# Minibinder interface with a Ketogulonicigenium vulgare lipoyl-binding domain-containing protein

The target was the lipoyl-binding domain-containing protein from Ketogulonicigenium vulgare.

Target sequence: MFTAAQRDTLLDVMRRTGTTAIYLRDGDKRLSLTLGGEAPAIHRPSQTQAAVSPAIGRVLPRGLDDGLAALQVGDAVNKGEVLVYVAQGLIRHPVTAPVTGTLATLTEAAIVGFGDTIATLTEQGA

Starting binder: GGGFSEEAEIELHYRERLPDGTVEPRRIIMYYSQLPEYMKKLPPREQFQALFDYLIEIQKKQAAKQ

Predicted starting complex, target first:
């Protein structure tokens, strides 16, 4: 069983993390902790942002025939900068950086679907 | 008994901010069987304390990642 001090500590963490309720159930044993009153929304600094595919298609790297330098994980990129293309037939859909930051991951998949994560960026100072 | 069975459920409710700025309620269900093995080997009284510490750690880690 939780002590009163443990319960208060957990409620404080729940407030800071946006957790609104915890329920524990083990047969007949039950514990519930709920935030009373107005529940805070989760507010976290956005440190990682995803660039997602705008289409179903093949992933084509930048830097082959578009005049751009090759892109590698760890490179700095500006918001709106092309990261890769998703080719759907003869149409190439650019996948652009949603924020200025450092490239953290880049997909290794050859083919992606609509909304698939292509790349993630770490915002400034992450 | 004072310990947890492997079928014990832990249900967490939280609010998540979506990319479009809207806030949606979310629910995660975990089972005690999914927790670190060392916790299952503790005496029953220590299992409650270990679970408490684990829940705090997970919530702090989730906040740090988000």
């Amino acid at each position: 069983m939780f002590t009163a001090a443990q319960r208060d500590t957990l409620l404080d963490v729940m407030r800071r993390t946006g957790t609104t309720a915890i329920y524990l159930r083990d047969g007949d044993k039950r514990l519930s902790l709920t935030l009373g009153g107005e529940a805070p929304a989760i507010h976290r600094p956005s440190q990682t942002q995803a660039a997602v595919s705008p289409a179903i298609g093949r992933v084509l790297p930048r830097g082959l025939d578009d005049g751009l330098a090759a892109l590698q994980v760890g490179d700095a990129v500006n918001k709106g900068e092309v990261l890769v293309y998703v080719a759907q037939g003869l149409i190439r859909h650019p996948v652009t950086a949603p924020v200025t930051g450092t490239l953290a991951t880049l997909t290794e998949a050859a083919i992606v679907g609509f909304g698939d994560t292509i790349a993630t960026l770490t915002e400034q100072g992450a | 008994g004072g310990g947890f069975s492997e079928e014990a459920e832990i249900e967490l409710h939280y609010r998540e901010r979506l990319p479009d700025g809207t806030v949606e309620p979310r629910r995660i269900i975990m089972y005690y069987s999914q927790l670190p093995e060392y916790m299952k080997k503790l005496p029953p009284r220590e299992q409650f304390q270990a679970l408490f510490d684990y829940l705090i750690e997970i919530q702090k880690k989730q906040a740090a990642k988000q």

Nothing was measured in the lab: all structures and effects on binding are computational predictions.

## The N-terminal loop and strand 1

The binder mutant F4L ranked about level with the starting design, which remained the incumbent. F4, in the N-terminal loop, had rested against target L24. The smaller leucine only grazed target D26, and the binder shifted in its site, so the ring's contact appeared to be dispensable.

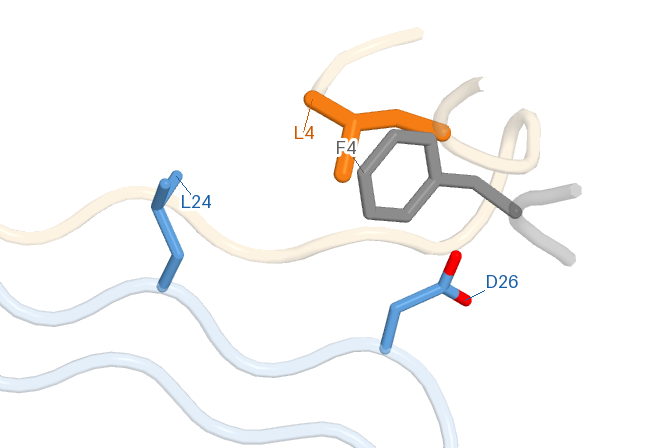
F4L near target L24 and D26, with the old side chain in gray, the new one in orange and target residues in blue. Each close-up shows one of several predicted models, with close polar atoms joined by dashes; the text counts only contacts that most of the models share.

E11Y/R15S/Q49Y ranked worse and was dropped. In the incumbent, strand 1 residues E11 and R15 made backbone hydrogen bonds with target Y23 and G18, respectively. R15 also lay against target T20 and A41 and bonded to the backbone of A39, while binder Q49, in helix 2, bonded to target Q6. The mutant could not be placed reliably on the target, leaving no new contacts to compare and no single change to blame.

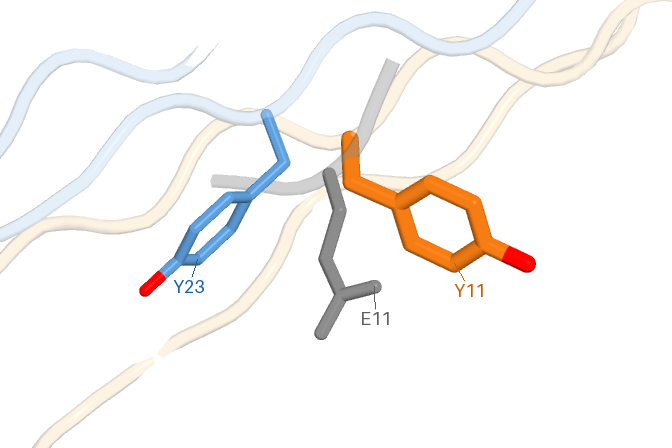
E11Y beside target Y23, with the mutant laid onto the earlier design's pose.

H13N was inferior by the score. Binder H13 had paired its backbone with target T20 and A21 and leaned on A21 and Y23, whereas the asparagine mutant had no dependable binding mode. Asparagine can make the same backbone bonds, which suggests that the flat histidine ring helped seat strand 1 against the target's strand.

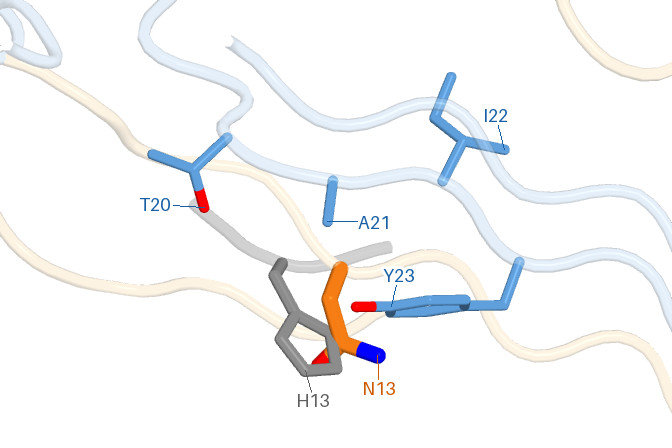
H13N with target T20, A21, I22 and Y23, the mutant superimposed on the earlier design's pose.

A8K was expected to hurt. The small loop alanine had sat against target D26, and with lysine the model of the complex became uncertain. A nearby aspartate does not guarantee a useful salt bridge: a long, charged side chain may have been hard to fit and keep hydrated so close to the paired strands.

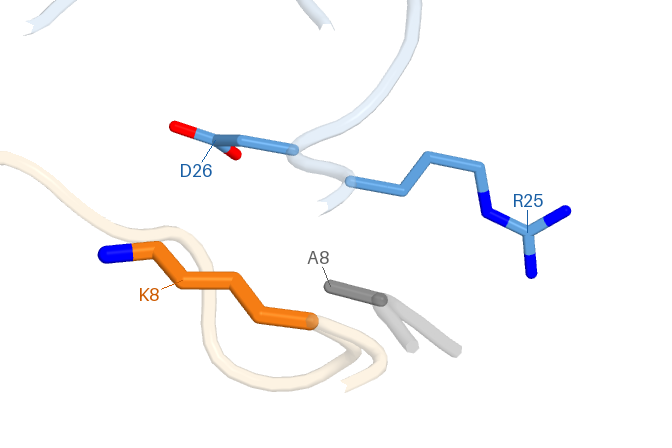
A8K beside target R25 and D26.

G3V made little difference to the ranking and was not kept. The glycine's backbone hydrogen bond to target K29 gave way to a nonpolar contact between valine and target F2, and binder L12 picked up target T19. The gains may simply have offset the loss.

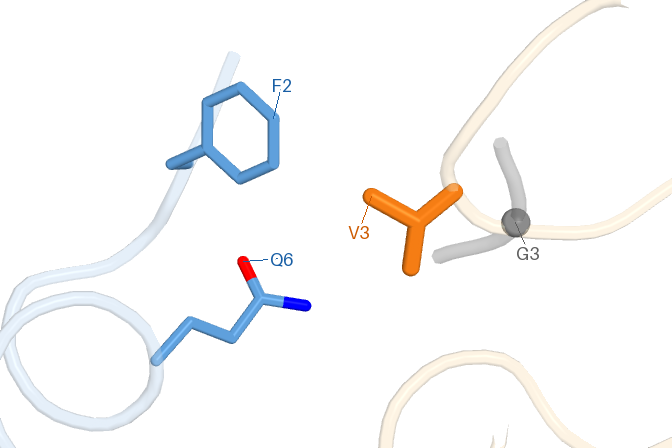
G3V near target F2 and Q6, with the old binder laid onto the new pose.

## Helix 2 and the adjacent strand pairing

E11F/F52H/Q66W ranked worse than the incumbent, which was still the starting design. Binder F52 had nestled among target F2, Q6, T9 and L10, E11 had paired with target Y23, and Q66 had only brushed target I42. No trustworthy placement emerged for the mutant. Putting a polar histidine into the largely nonpolar site of F52 was one plausible cause, but the other changes could also have been responsible.

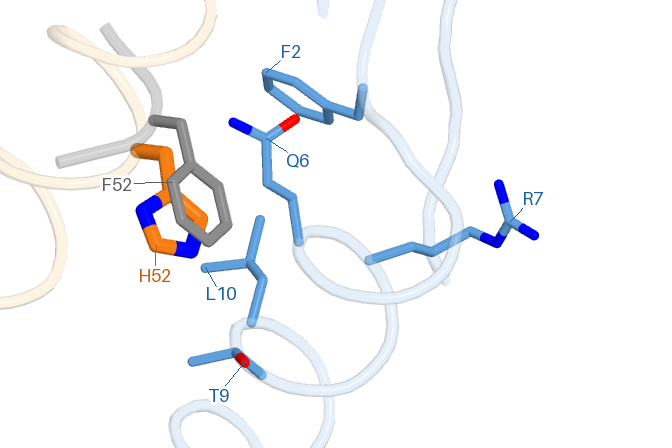
F52H among target F2, Q6, R7, T9 and L10, with the mutant laid onto the earlier design's pose.

G1S/R15K/Q59M ranked far better and became the incumbent. Binder Q59 had touched target V13 and T17 and hydrogen-bonded to T19. Methionine gave up that bond but lay against all of these residues and also reached target M14 and I22, a mostly hydrophobic patch suited to a flexible, nonpolar chain. Binder K15 kept the backbone pairing with target G18 and the contact with T20 but not those with A39 and A41, while binder S1 hardly met the target.

The binder also shifted, bringing its I28, I29 and L51 against target V52, P98 and F2, respectively. M59 offered the most natural explanation for the gain, although it was never tested alone.

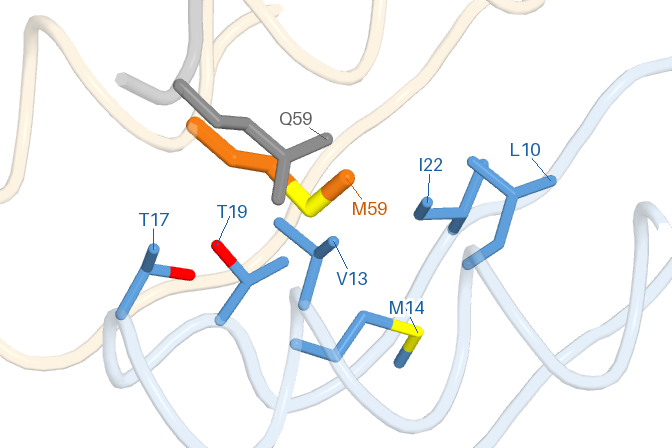
Q59M among target L10, V13, M14, T17, T19 and I22, with the old binder laid onto the new pose.

F48H was superior by the score and was carried forward. In helix 2, the phenylalanine had touched target M1 and F2, and histidine retained only M1. Binder F4 and L51 also lost contact with target L24. These losses did not explain the result, though a more polar ring might have been more comfortable beside the target's N-terminus.

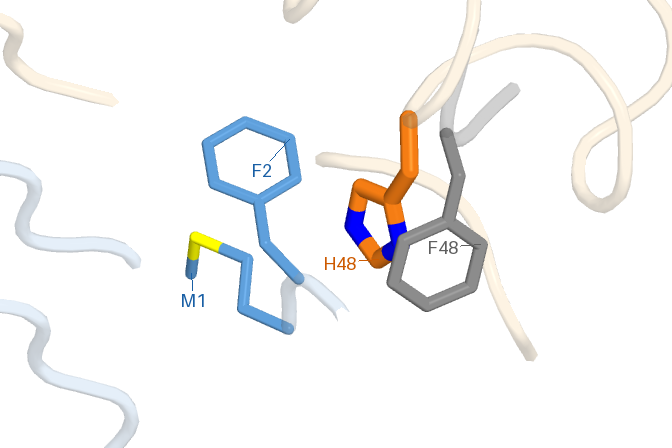
F48H beside target M1 and F2.

## The loop facing target D26

A8L was expected to help, and it joined the incumbent. Leucine rested on target D26 as alanine had, while farther away binder I28 gained target A50 and binder P36 gained target P54 and F114. Taken with A8K, this suggested that position 8 could use extra bulk if it was uncharged, although the benefit may have come partly from the distant contacts.

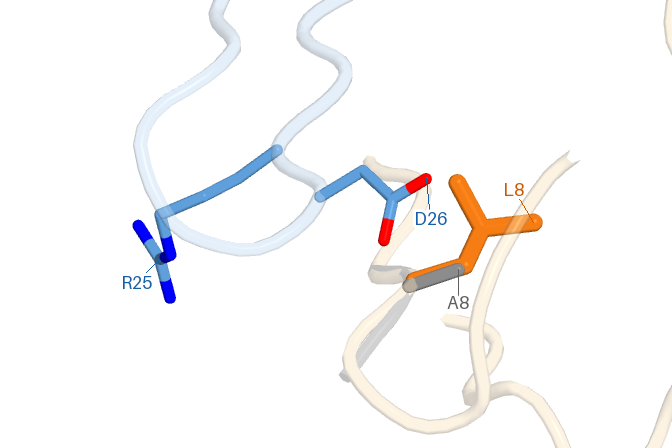
A8L beside target R25 and D26, with the old binder superimposed on the new pose.

F4L, tried again on this background, was essentially tied with the incumbent and was left out. Either side chain merely skimmed target D26, so there was little to lose locally. Elsewhere, binder I28 and K61 gained target V52 and F114, while binder P36, E37 and H48 lost target P54, H93 and M1, respectively.

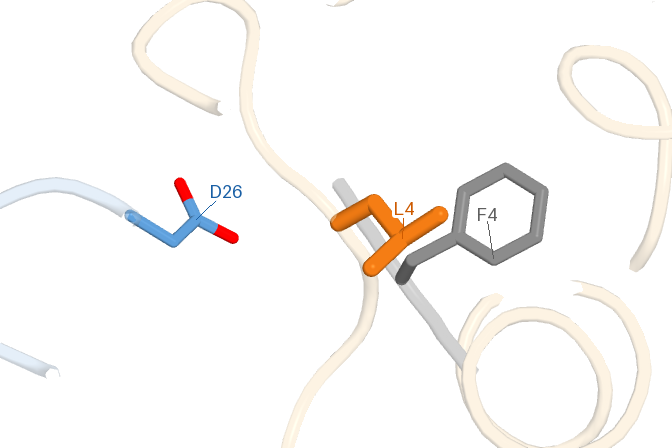
F4L near target D26.

L8E/L51T/K65I ranked far worse. Binder L8 had lain against target D26 and L51 against target F2, with K65 only at the fringe of target T117. The mutant's position on the target was too uncertain to interpret. Glutamate may have been repelled by D26, and threonine would offer F2 less nonpolar surface while suiting a helix less well than leucine. Neither effect was isolated.

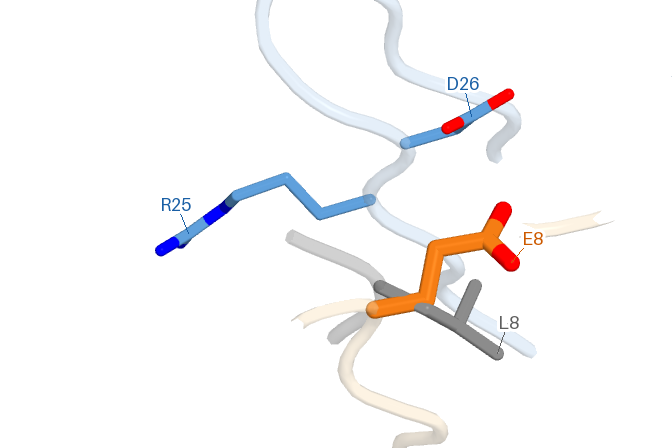
L8E beside target R25 and D26.

## Strand 2 near target P98

Y31F was neutral by the score, so tyrosine stayed. Phenylalanine preserved the ring's contacts with target K79 and P98 but lacked the hydroxyl that had bonded to the P98 backbone. That hydrogen bond seemed to contribute little, as often happens where water can take the place of a polar partner.

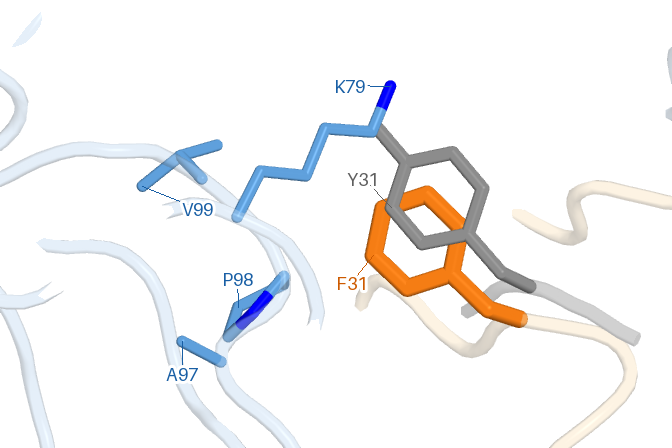
Y31F with target K79, A97, P98 and V99.

With I29L the ranking scarcely moved, and the incumbent stood. The isoleucine had been touching target Q49, whereas leucine met target K79 and P98. Binder I28 took over from M30 at target V52 while leaving A50, binder I58 and K61 gained target F114, and binder P36 lost target P54. This surface apparently accepted several arrangements of similar merit.

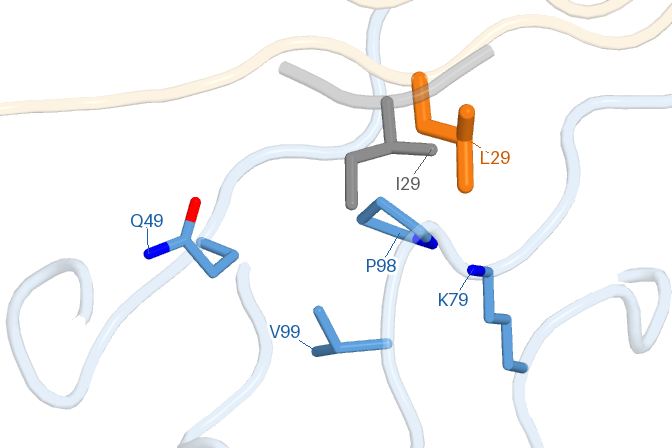
I29L with target Q49, K79, P98 and V99.

## Around target L24 and along helix 2

F4L/L8I/I10S was inferior by the score. Binder position 4 remained marginal, and I8 still touched target D26. In strand 1, however, I10 had pressed against target L24, and serine scarcely reached L24 or Y23. Binder E7 and K15 also lost their hydrogen bonds to the backbones of target G27 and G18. New strand 2 contacts, including backbone pairing of binder R27 with target A50, did not compensate.

Since F4L alone had been neutral, suspicion fell on the other changes. Loss of the hydrophobic side chain at position 10 was the likelier cause, but a cost from isoleucine's branching at position 8 could not be excluded.

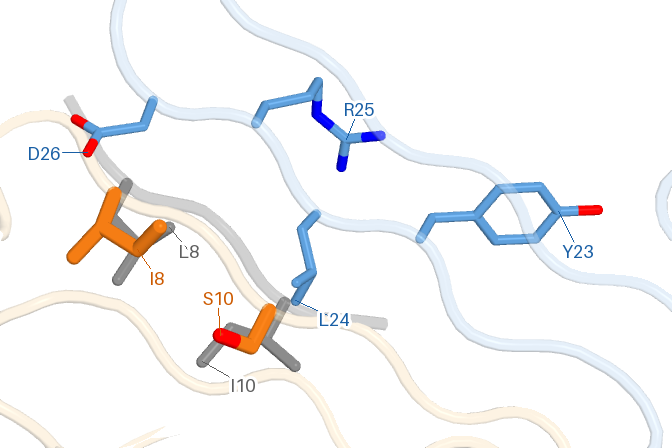
L8I and I10S alongside target Y23, L24, R25 and D26.

I10T/I56Y/K61Y was expected to hurt and was set aside. Binder T10 still met target L24, and Y56 still met target V13. Binder K61 had formed a salt bridge with target D116 and a hydrogen bond to the F114 backbone; tyrosine instead lay across target G113, F114 and D116 and hydrogen-bonded to D116. Binder K65 took up the salt bridge, but binder L12, P36 and E37 lost target I22, F114 and H93, respectively. A less hydrophobic position 10 may again have contributed, as may either bulky tyrosine.

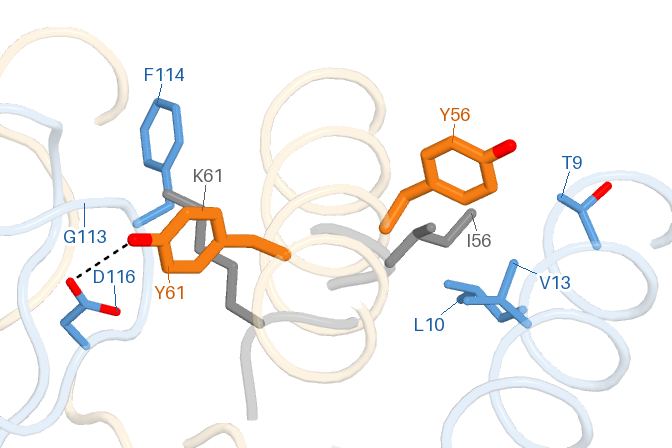
K61Y and I56Y with target T9, L10, V13, G113, F114 and D116.

G2N/M39L/H48Y ranked better, and all three changes were kept. Binder positions 2 and 39 had no consistent contact with the target before or after. Y48 held on to target M1, regained the F2 contact that phenylalanine had once made, and added a hydrogen bond to target D26. Both histidine and tyrosine combine a ring with a polar group, which may be what this site favored, though indirect effects of the other changes remained possible.

The binder also settled differently. Its L8 reached target L24, its I28 moved from target A50 to V52, and its Q34 bonded to the backbone of target P94, while its M30 and Y31 lost target V52 and P98.

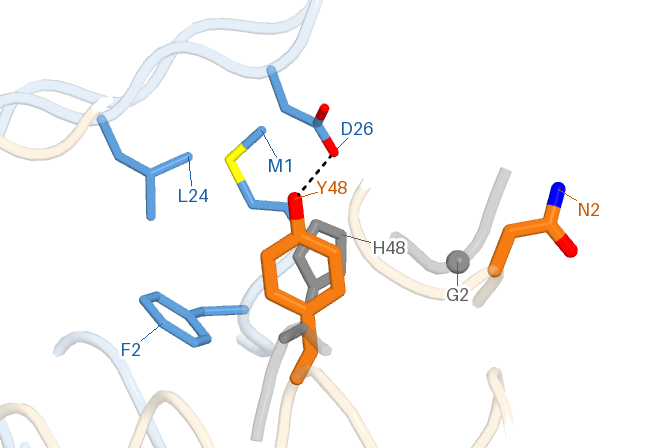
H48Y and G2N with target M1, F2, L24 and D26.

## The edge of strand 2

P25T ranked on a par with the incumbent and was not adopted. The proline had made only glancing contact with target Q47, T48 and Q49, and threonine made none that persisted, consistent with a peripheral position. Among the changes elsewhere, binder Q34 moved its hydrogen bond from the backbone of target P94 to that of T96, binder K61 formed a salt bridge with target D116, and binder L12 lost target I22.

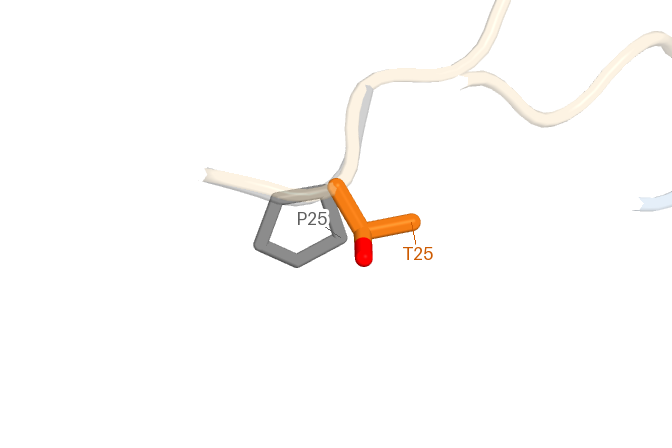
P25T with the old binder laid onto the new pose and no target residue near enough to be drawn.

## The whole interface

The best design carried G1S/G2N/A8L/R15K/M39L/F48Y/Q59M. It ranked far better than the start, and its interface was predicted with confidence.

Final binder: SNGFSEELEIELHYKERLPDGTVEPRRIIMYYSQLPEYLKKLPPREQYQALFDYLIEIMKKQAAKQ

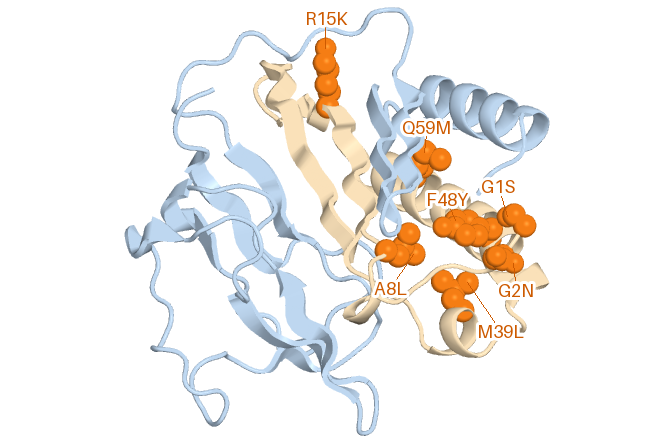
The final complex, with the target in pale blue, the binder in pale orange and side chains that differ from the start as orange spheres.

The predictions favored a binder that paired strand 1 with the target strand from T20 to R25, through the backbones of binder E9, E11 and H13. Side chains mattered here too: histidine outranked asparagine at position 13, against target A21 and Y23, and leucine outranked alanine at position 8, beside target D26. A sizeable hydrophobic residue at position 10 probably suited target L24, although that evidence came only from combined changes.

On helix 2, the favored design placed an aromatic F52 against target F2 and L10 and a flexible, nonpolar M59 among target V13, M14 and I22. At binder position 48, the predictions leaned toward a ring bearing a polar group, with tyrosine spanning target M1, F2 and D26. Strand 2 broadened the interface around target V52 and P98, but the changes tried at binder positions 25, 29 and 31 were neutral, like those at loop positions 3 and 4.

The predictions argued against lysine at binder position 8 and asparagine at 13. More tentatively, because these changes came in groups, they disfavored glutamate at 8, small polar residues at 10 or 51, aromatic replacements for E11, and histidine in place of F52.